The target is a single-stranded DNA-binding protein, a member of a family that coats and protects exposed DNA strands.

Target sequence: MSTIKNHVQLIGNVGQKPIITNLENDKKVARLSLATNENYKNNKGEKQTDTNWHSIVAWGKIEGIIEEFVYQGKKIGIAGKLKTRNYESKGGEKQYVTEIIVNEILLLKGNSNK

The starting binder is a 78-residue minibinder with this sequence: DDDEFEVRIRADGEVTFMGDFAQEVYERLKKISAELAYMFVRVVLKSGNPKNIEKVLEALEEGGDEEELRKLLEYLLQ

The predicted pose of the binder on its target:
């Protein structure tokens, strides 16, 4: 456990329906985007909202929970660590993607309406 | 009021419930069977009806065995 070295905690809303991919050896991965909003005032005192999108990846038990209970727009909390991967674009240029590998998910009380 | 997170699920399988006696029910089921405990998590996440938690607690208090508890949890997941 390396909380200070690499740790992320977010509460936000799921974008599109999570994508579930079946891999070799009966492994599954869940991928979703999570929107976080931050409110602030600009130099003119006007209220603004800064929306950030985060790429979320989950395996194992967390994947199963996402597959069964997480839908478009749902408010969830996650904790995990950042992981950067790369790939080569069509033009041969190396591209970097930073994802959050989830190790903990927070779900709402069952009394919430959808 | 604000939506409040009720269930925390970790990748290692650890589950924590916030704010009511659901944690006690979960822990008692876990001592019997990890499968029963997981079914209970799904019951809570599916409906959130506190009467479902009470029904499982009553079955535990009455000394229900694993088969009886499984049948109840399966019924609640319908």
């Amino acid at each position: 456990m390396s909380t200070i070295k690499n740790h992320v905690q977010l509460i936000g809303n799921v974008g599109q329906k999570p994508i579930i991919t079946n891999l070799e050896n009966d492994k599954k991965v869940a991928r979703l985007s999570l929107a976080t909003n931050e409110n602030y005032k600009n130099n003119k005192g006007e209220k603004q909202t800064d929306t950030n999108w985060h790429s979320i990846v989950a395996w194992g038990k967390i994947e199963g929970i996402i597959e069964e209970f997480v839908y478009q727009g749902k408010k969830i909390g996650i904790a995990g660590k950042l992981k950067t991967r790369n790939y080569e674009s069509k033009g041969g240029e190396k591209q970097y993607v930073t994802e959050i590998i989830v190790n903990e998910i927070l779900l709402l009380k069952g009394n919430s309406n959808k | 009021d604000d939506d409040e997170f009720e269930v925390r699920i970790r990748a290692d399988g650890e589950v924590t419930f916030m704010g009511d006696f659901a944690q006690e029910v979960y822990e008692r089921l876990k001592k019997i069977s990890a499968e029963l405990a997981y079914m209970f998590v799904r019951v809570v996440l599916k409906s959130g009806n506190p009467k479902n938690i009470e029904k499982v607690l009553e079955a535990l208090e009455e000394g229900g065995d694993e088969e009886e508890l499984r049948k109840l949890l399966e019924y609640l997941l319908q």

The site on the target comprises a helix bearing K61, I62, I65, E68 and F69, a strand from N103 to G110, and the tail beyond it. The binder's first strand pairs with the target strand through backbone hydrogen bonds, while its second helix rests against the target helix. All structures and outcomes here are computational predictions, not measurements, and only experiments could confirm them. Each candidate changes residues of the binder and is compared with the reference, the best design so far, which is initially the starting one.

Candidate 1 carries I9F, G13Y and L45V, and the calculation strongly disfavors it. F9 keeps its backbone bond to target I105 and adds packing on I105 and L107. Y13 now leans on target K61, and the shorter V45 still reaches F69 and L107. Meanwhile binder F5 loses target I11, K75 and I76. The bulkier residues may disturb the fit despite their added contacts.

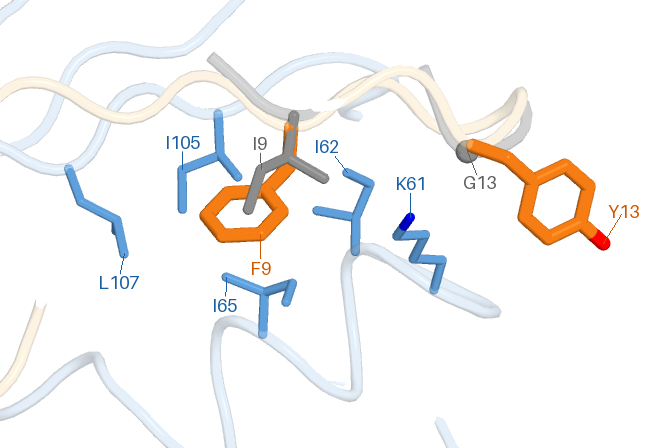
I9F and G13Y near target K61, I65, I105 and L107, with old side chains gray, new ones orange and target residues blue. Only one of the repeated predictions is pictured each time, with dashes for its possible hydrogen bonds; some don't hold up in repeat predictions, and the text doesn't count them.

With F5M, I9V and R10N, candidate 2 has a much weaker modelled interaction. F5 lay among target I11, I76, L106 and L108, whereas M5 packs and makes a backbone bond at K109. V9 preserves the contacts of isoleucine, but N10 only grazes target E104, where arginine packed. Losing a positive charge beside that glutamate may contribute.

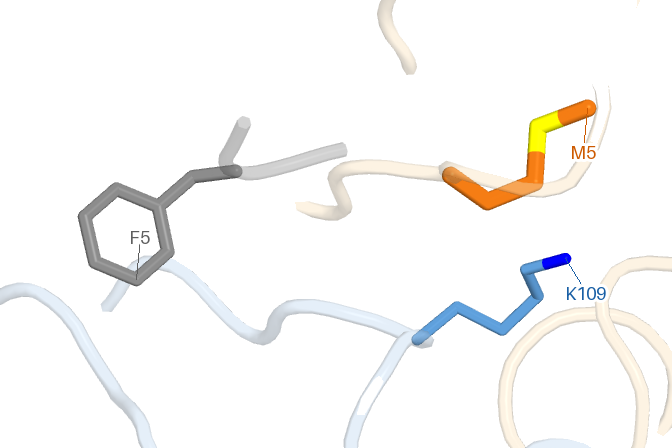
F5M beside target K109, with the old binder overlaid on the new pose.

Candidate 3 combines R8Q, R10L and A11E, and the modelled interface deteriorates sharply. Q8 trades a salt bridge with target E104 for a neutral hydrogen bond. L10 still packs on E104, and E11 keeps the backbone bond to target N103. Removing two positive charges and adding a negative one probably suits this acidic spot poorly.

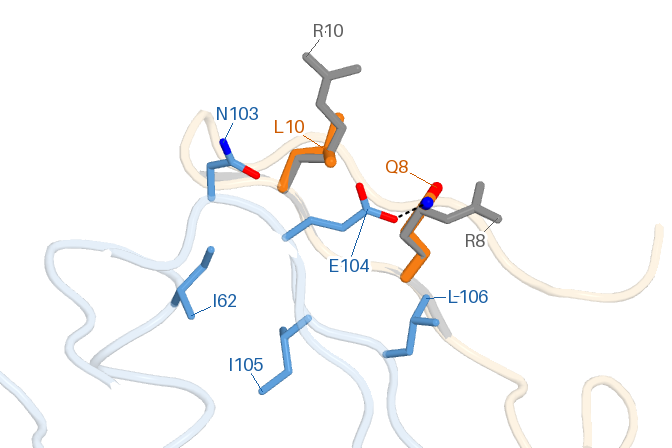
R8Q and R10L near target N103, E104 and L106.

R10M, R42N and L45S make candidate 4, which is heavily disfavored by the calculation. No reliable bound arrangement emerges, so only the old contacts can guide us. R10 lay against target E104, R42 formed a salt bridge with E68, and L45 covered F69 and L107. Short polar residues at 42 and 45 would plausibly supply neither the charge nor the hydrophobic cover.

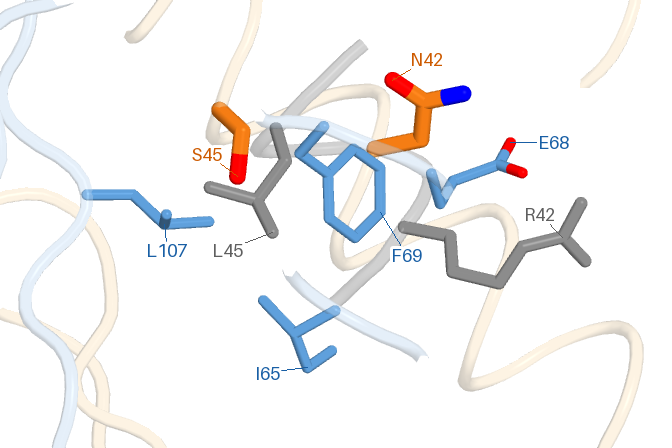
L45S and R42N with target I65, E68, F69 and L107.

In candidate 5, E4D, R8M and A11W weaken the modelled interaction. D4 merely brushes target L108, as glutamate did, and W11 retains alanine's contacts with N103. M8 still packs on target L106 but loses E104 altogether, making the missing salt bridge the likeliest visible cause.

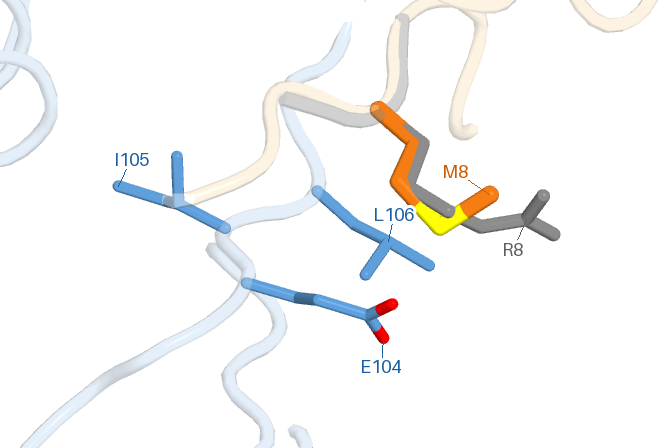
R8M near target E104, I105 and L106.

Candidate 6 introduces F5Y, M18S and Y38F, and the modelled interface improves. F38, lacking tyrosine's hydroxyl, packs on target K61 as well as I65, and a nonpolar ring may suit the hydrocarbon parts of both. Position 18 has no lasting target contact before or after. Y5 retains only target L106 from phenylalanine's broad patch, so that patch appears dispensable, and its loss alone is unlikely to explain candidate 2. All three changes enter the reference.

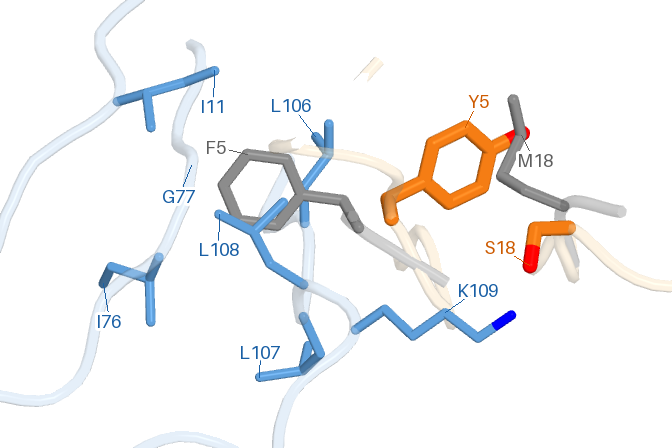
F5Y and M18S, with target I11, I76, L106 and L108 among the residues drawn.

For candidate 7, the changes are E4R, A11F and F38I, and the modelled interaction becomes far weaker. The binder cannot be placed with confidence. In the reference, E4 makes a backbone bond to target K109, A11 sits against N103, and F38 spans K61 and I65. Arginine could repel K109, and isoleucine may not replace the ring's flat surface.

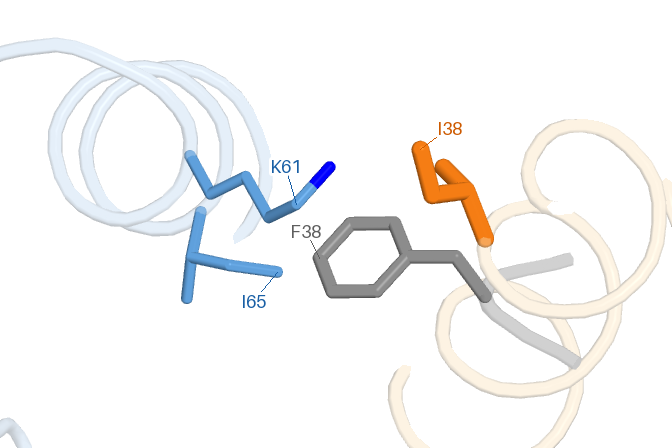
F38I near target K61 and I65, with the variant overlaid on the reference pose.

Candidate 8, with V7I, L45M and N49D, is disfavored by the calculation. I7 keeps its backbone bond to target L107 and adds packing there. M45 touches target I65, F69 and L107 just as leucine did, and position 49 stays clear of the target. Further contacts appear elsewhere, so the contacts do not explain the decline.

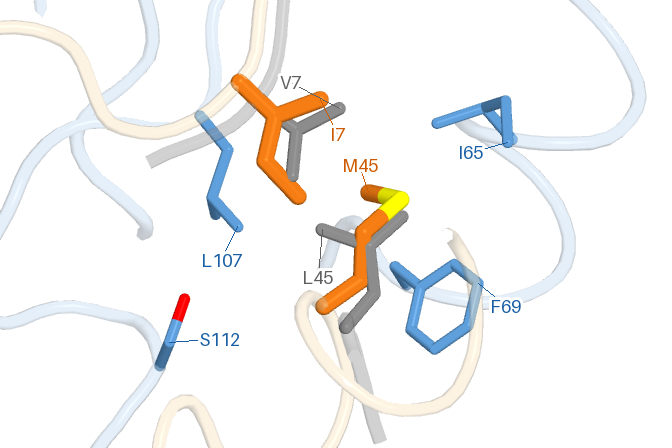
L45M and V7I with target I65, F69, L107 and S112.

The modelled interface deteriorates in candidate 9, which has A11L, K46H and N49A. L11 holds target N103 as alanine did, H46 skims F69 as lysine did, and A49 has no persistent contact. The cause is not visible, although once again a larger residue at 11 finds no new partner.

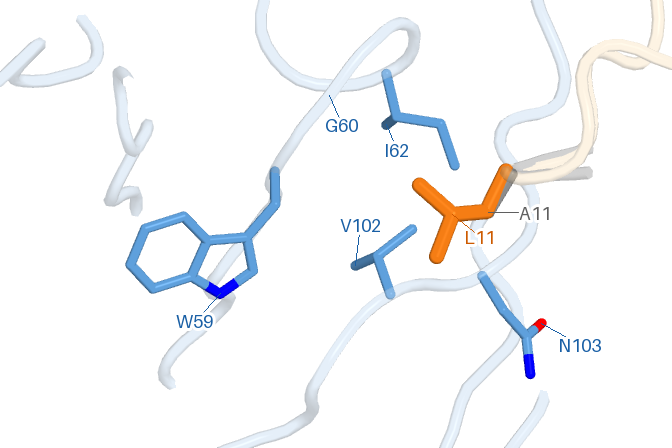
A11L near target W59, I62, V102 and N103.

Candidate 10 brings F17L, F21L and V41G, and the modelled interaction gets stronger. None of these positions holds a steady contact with the target, before or after. Smaller side chains may let the binder's own strands and helices settle differently, but the contacts offer no explanation. All three changes are carried forward.

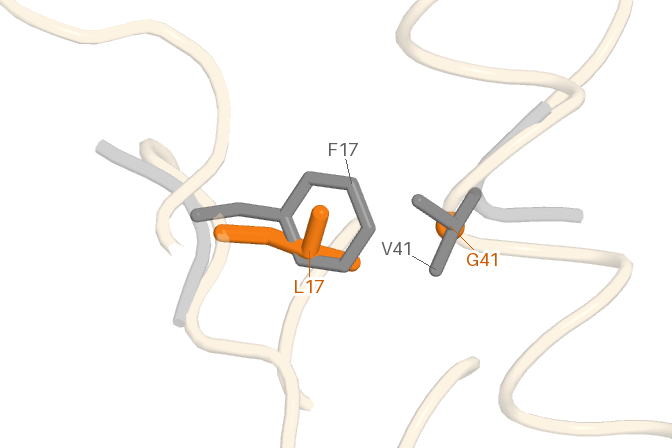
F17L and V41G, with no target residue near enough to be drawn.

D3E, E35D and V44I leave the modelled interface of candidate 11 about as good as before. The new residues, previously out of steady contact, graze target N111, K61 and K109 respectively. Binder Y5 gains a backbone bond to target K109 while binder E6 loses one to L107, a trade that may roughly cancel. The reference is unchanged.

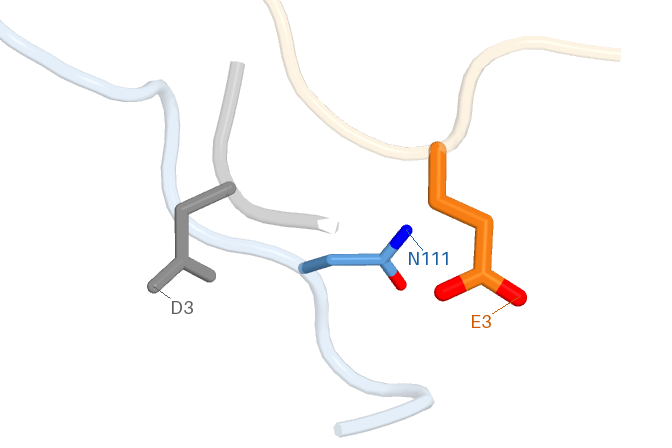
D3E beside target N111, with the old binder overlaid on the new pose.

Candidate 12 joins D12N, V44I and E58R, and is favored by the calculation. N12 brushes target K61 as aspartate did, I44 just reaches K109, and R58 has no steady contact. Binder Y5 leaves target L106 to pack on N111 and bond to the K109 backbone, and binder D3 bonds to the N111 backbone, though E6 loses its bond to L107. This hold on the target's tail may help. V44I also appeared in candidate 11 without a gain, so it may not suffice alone. This candidate becomes the reference.

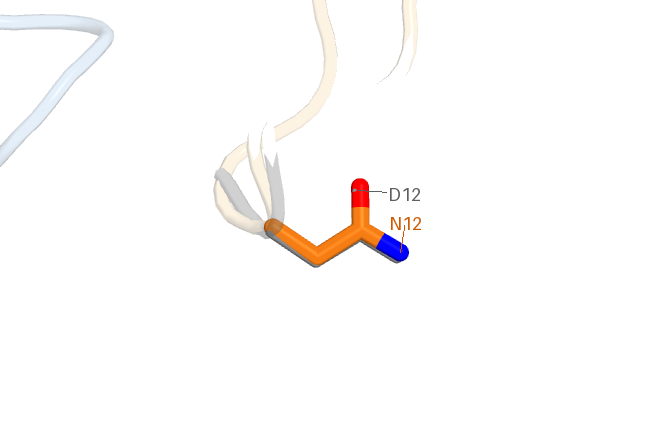
D12N, with no target residue close enough to appear.

With R8M, G13R and I44D, the modelled interface of candidate 13 deteriorates severely. No dependable complex is predicted. M8 cannot form the salt bridge with target E104, and R13 puts a long positive side chain where glycine lay close to target K61. D44 replaces a nonpolar residue near target K109 with a charged one. Any of these could contribute.

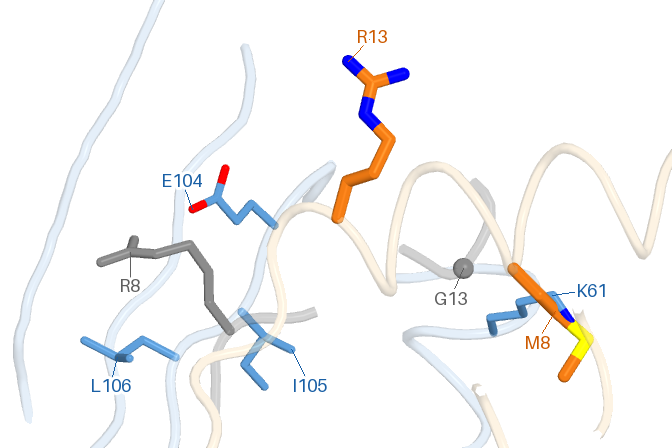
R8M and G13R near target K61, E104 and L106, with the variant overlaid on the reference pose.

Candidate 14 has E4L, R42M and S47N, and its modelled interaction is weaker. L4 packs on target G110 instead of L108 and K109. M42 touches target I65 but gives up the E68 salt bridge and F69, while N47 keeps only a faint contact with K109. Binder F38 also loses target I65. Both charged residues probably matched their surroundings better than their nonpolar replacements do.

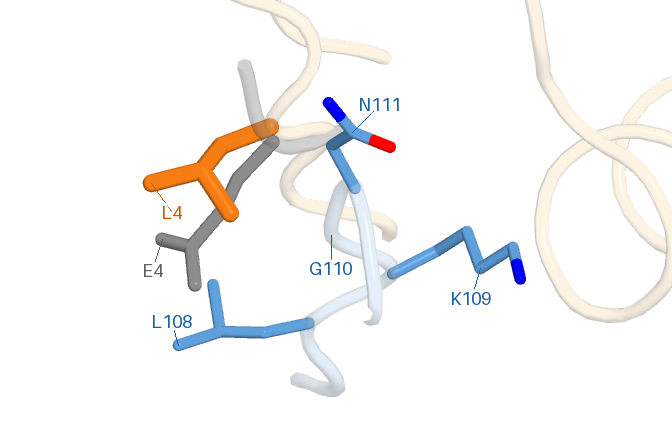
E4L beside target L108, K109, G110 and N111.

The calculation strongly disfavors R8Y, I44K and S47Q in candidate 15. Y8 packs on target L106 but loses E104. K44 and Q47 give up light contacts around target K109, and binder D3 and Y5 let go of N111. As with methionine, packing at position 8 seems a poor substitute for charge.

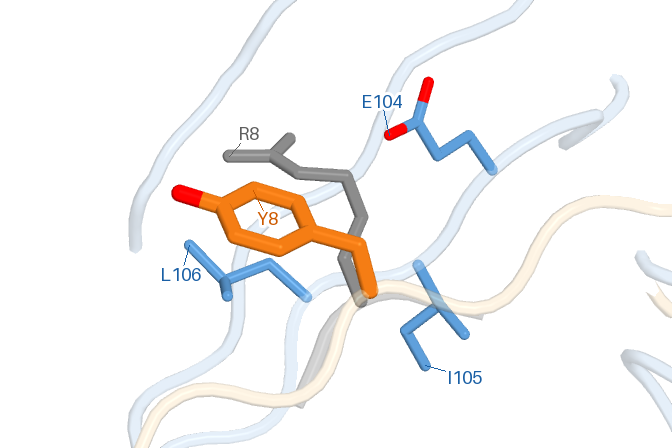
R8Y near target E104, I105 and L106.

In candidate 16, D2E, Y5S and L45Y make the modelled interaction much weaker. Position 2 remains out of contact. S5 packs on target K109 but loses the backbone bond there and the contact with N111. Y45 gains hydrogen bonds to target K74, L108 and K109 while leaving I65, and binder D3 and P50 lose N111. The new polar bonds apparently do not make up for what is lost.

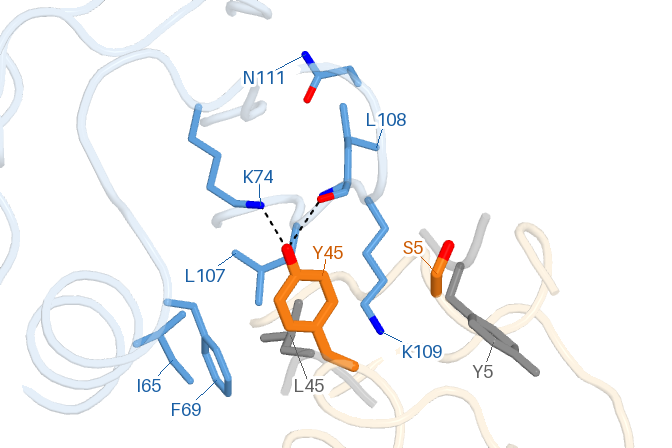
L45Y and Y5S with target I65, F69, K74, L107, K109 and N111.

E4D, E6Q and N12L define candidate 17, whose modelled interface deteriorates greatly. Its placement on the target is too uncertain to interpret. In the reference, E4 packs on target L108 and K109, E6 on L108, and N12 lies near K61. Shortening one glutamate and neutralizing the other might loosen this end of the strand, but that is conjecture.

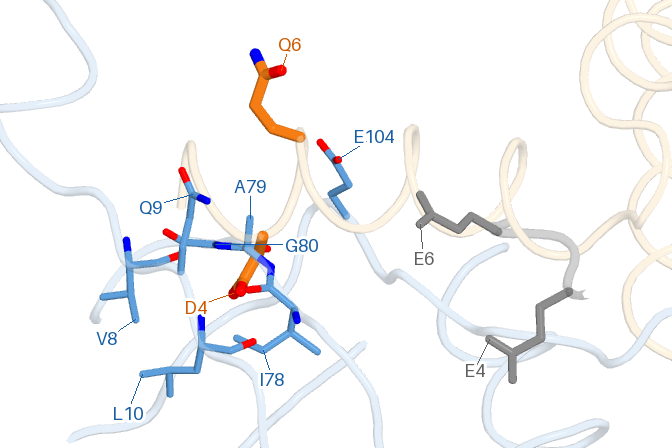
E4D and E6Q with target Q9, L10, I78 and E104, the variant overlaid on the reference pose.

Candidate 18 carries E6W, A11Y and L45Y and is strongly disfavored by the calculation. W6 adds target L106 to its packing on L108, and Y11 keeps the contacts with N103. Y45 again bonds to target K74 and K109 while leaving I65, and binder D3 and Y5 lose N111. Since both tyrosine variants at 45 lose the tail, the ring may be nudging it away.

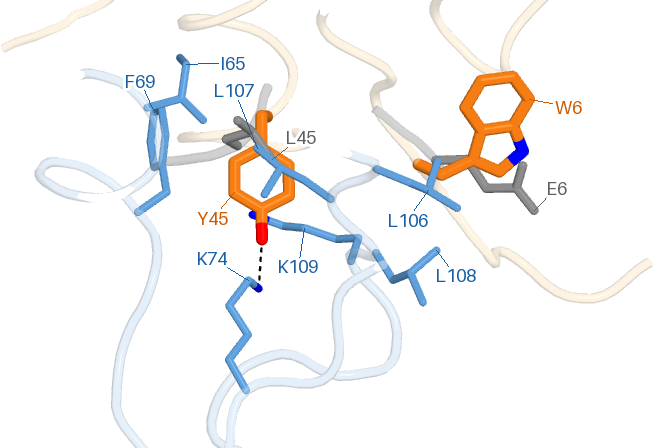
L45Y and E6W with target F69, K74, L106, L107, L108 and K109.

For D3S, V7Y and F38D in candidate 19, the modelled interaction is far weaker. The binder shifts on the target. S3 loses the backbone bond to target N111, while Y7 keeps its bond to L107 and adds packing on I65 and L107. D38 abandons target K61 and I65, plausibly because a short charged side chain cannot cover that surface as phenylalanine does.

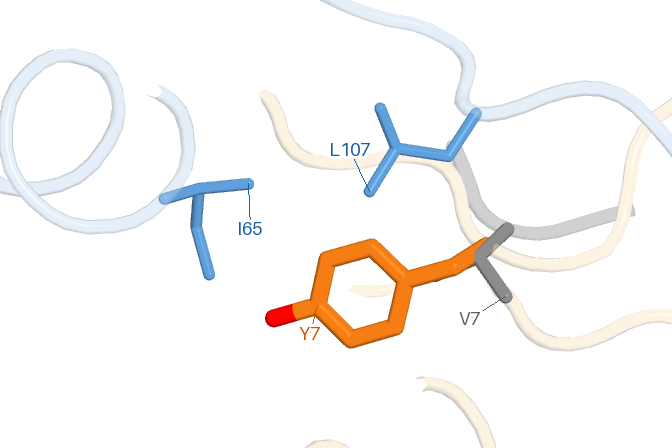
V7Y beside target I65 and L107.

The best design overall is candidate 12, which accumulates F5Y, D12N, F17L, M18S, F21L, Y38F, V41G, V44I and E58R. The calculation favors it greatly over the start and predicts its interface with confidence.

Final sequence: DDDEYEVRIRANGEVTLSGDLAQEVYERLKKISAELAFMFGRVILKSGNPKNIEKVLRALEEGGDEEELRKLLEYLLQ

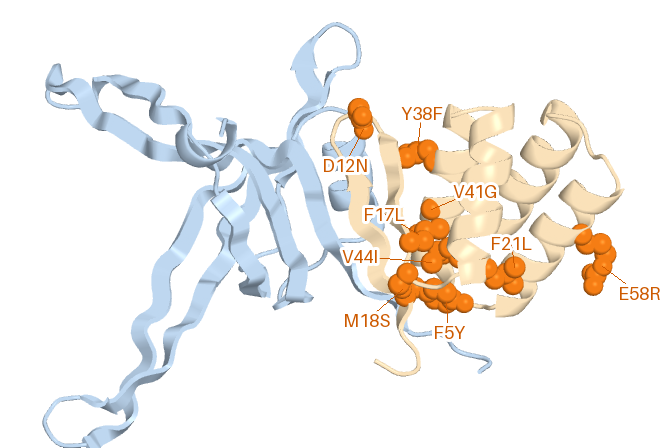
The final complex, with the target pale blue, the binder pale orange and side chains that differ from the start as orange spheres.

Because changes always came in groups, preferences at single positions are inferences. The predictions favor a binder strand whose backbone bonds run from D3, Y5, V7, I9 and A11 to target N111, K109, L107, I105 and N103 respectively. Along it, they favor glutamates at 4 and 6 near target L108, tyrosine at 5, compact aliphatic residues at 7 and 9, and alanine at 11. Arginines at 8 and 10 both form salt bridges with target E104 in the final model. On the binder helix, the predictions favor phenylalanine at 38 against target K61 and I65, arginine at 42 opposite E68, and leucine at 45 over I65, F69 and L107. They disfavor designs that remove those arginines, enlarge positions 7, 11 or 13, or replace F38 or L45, even when new contacts appear.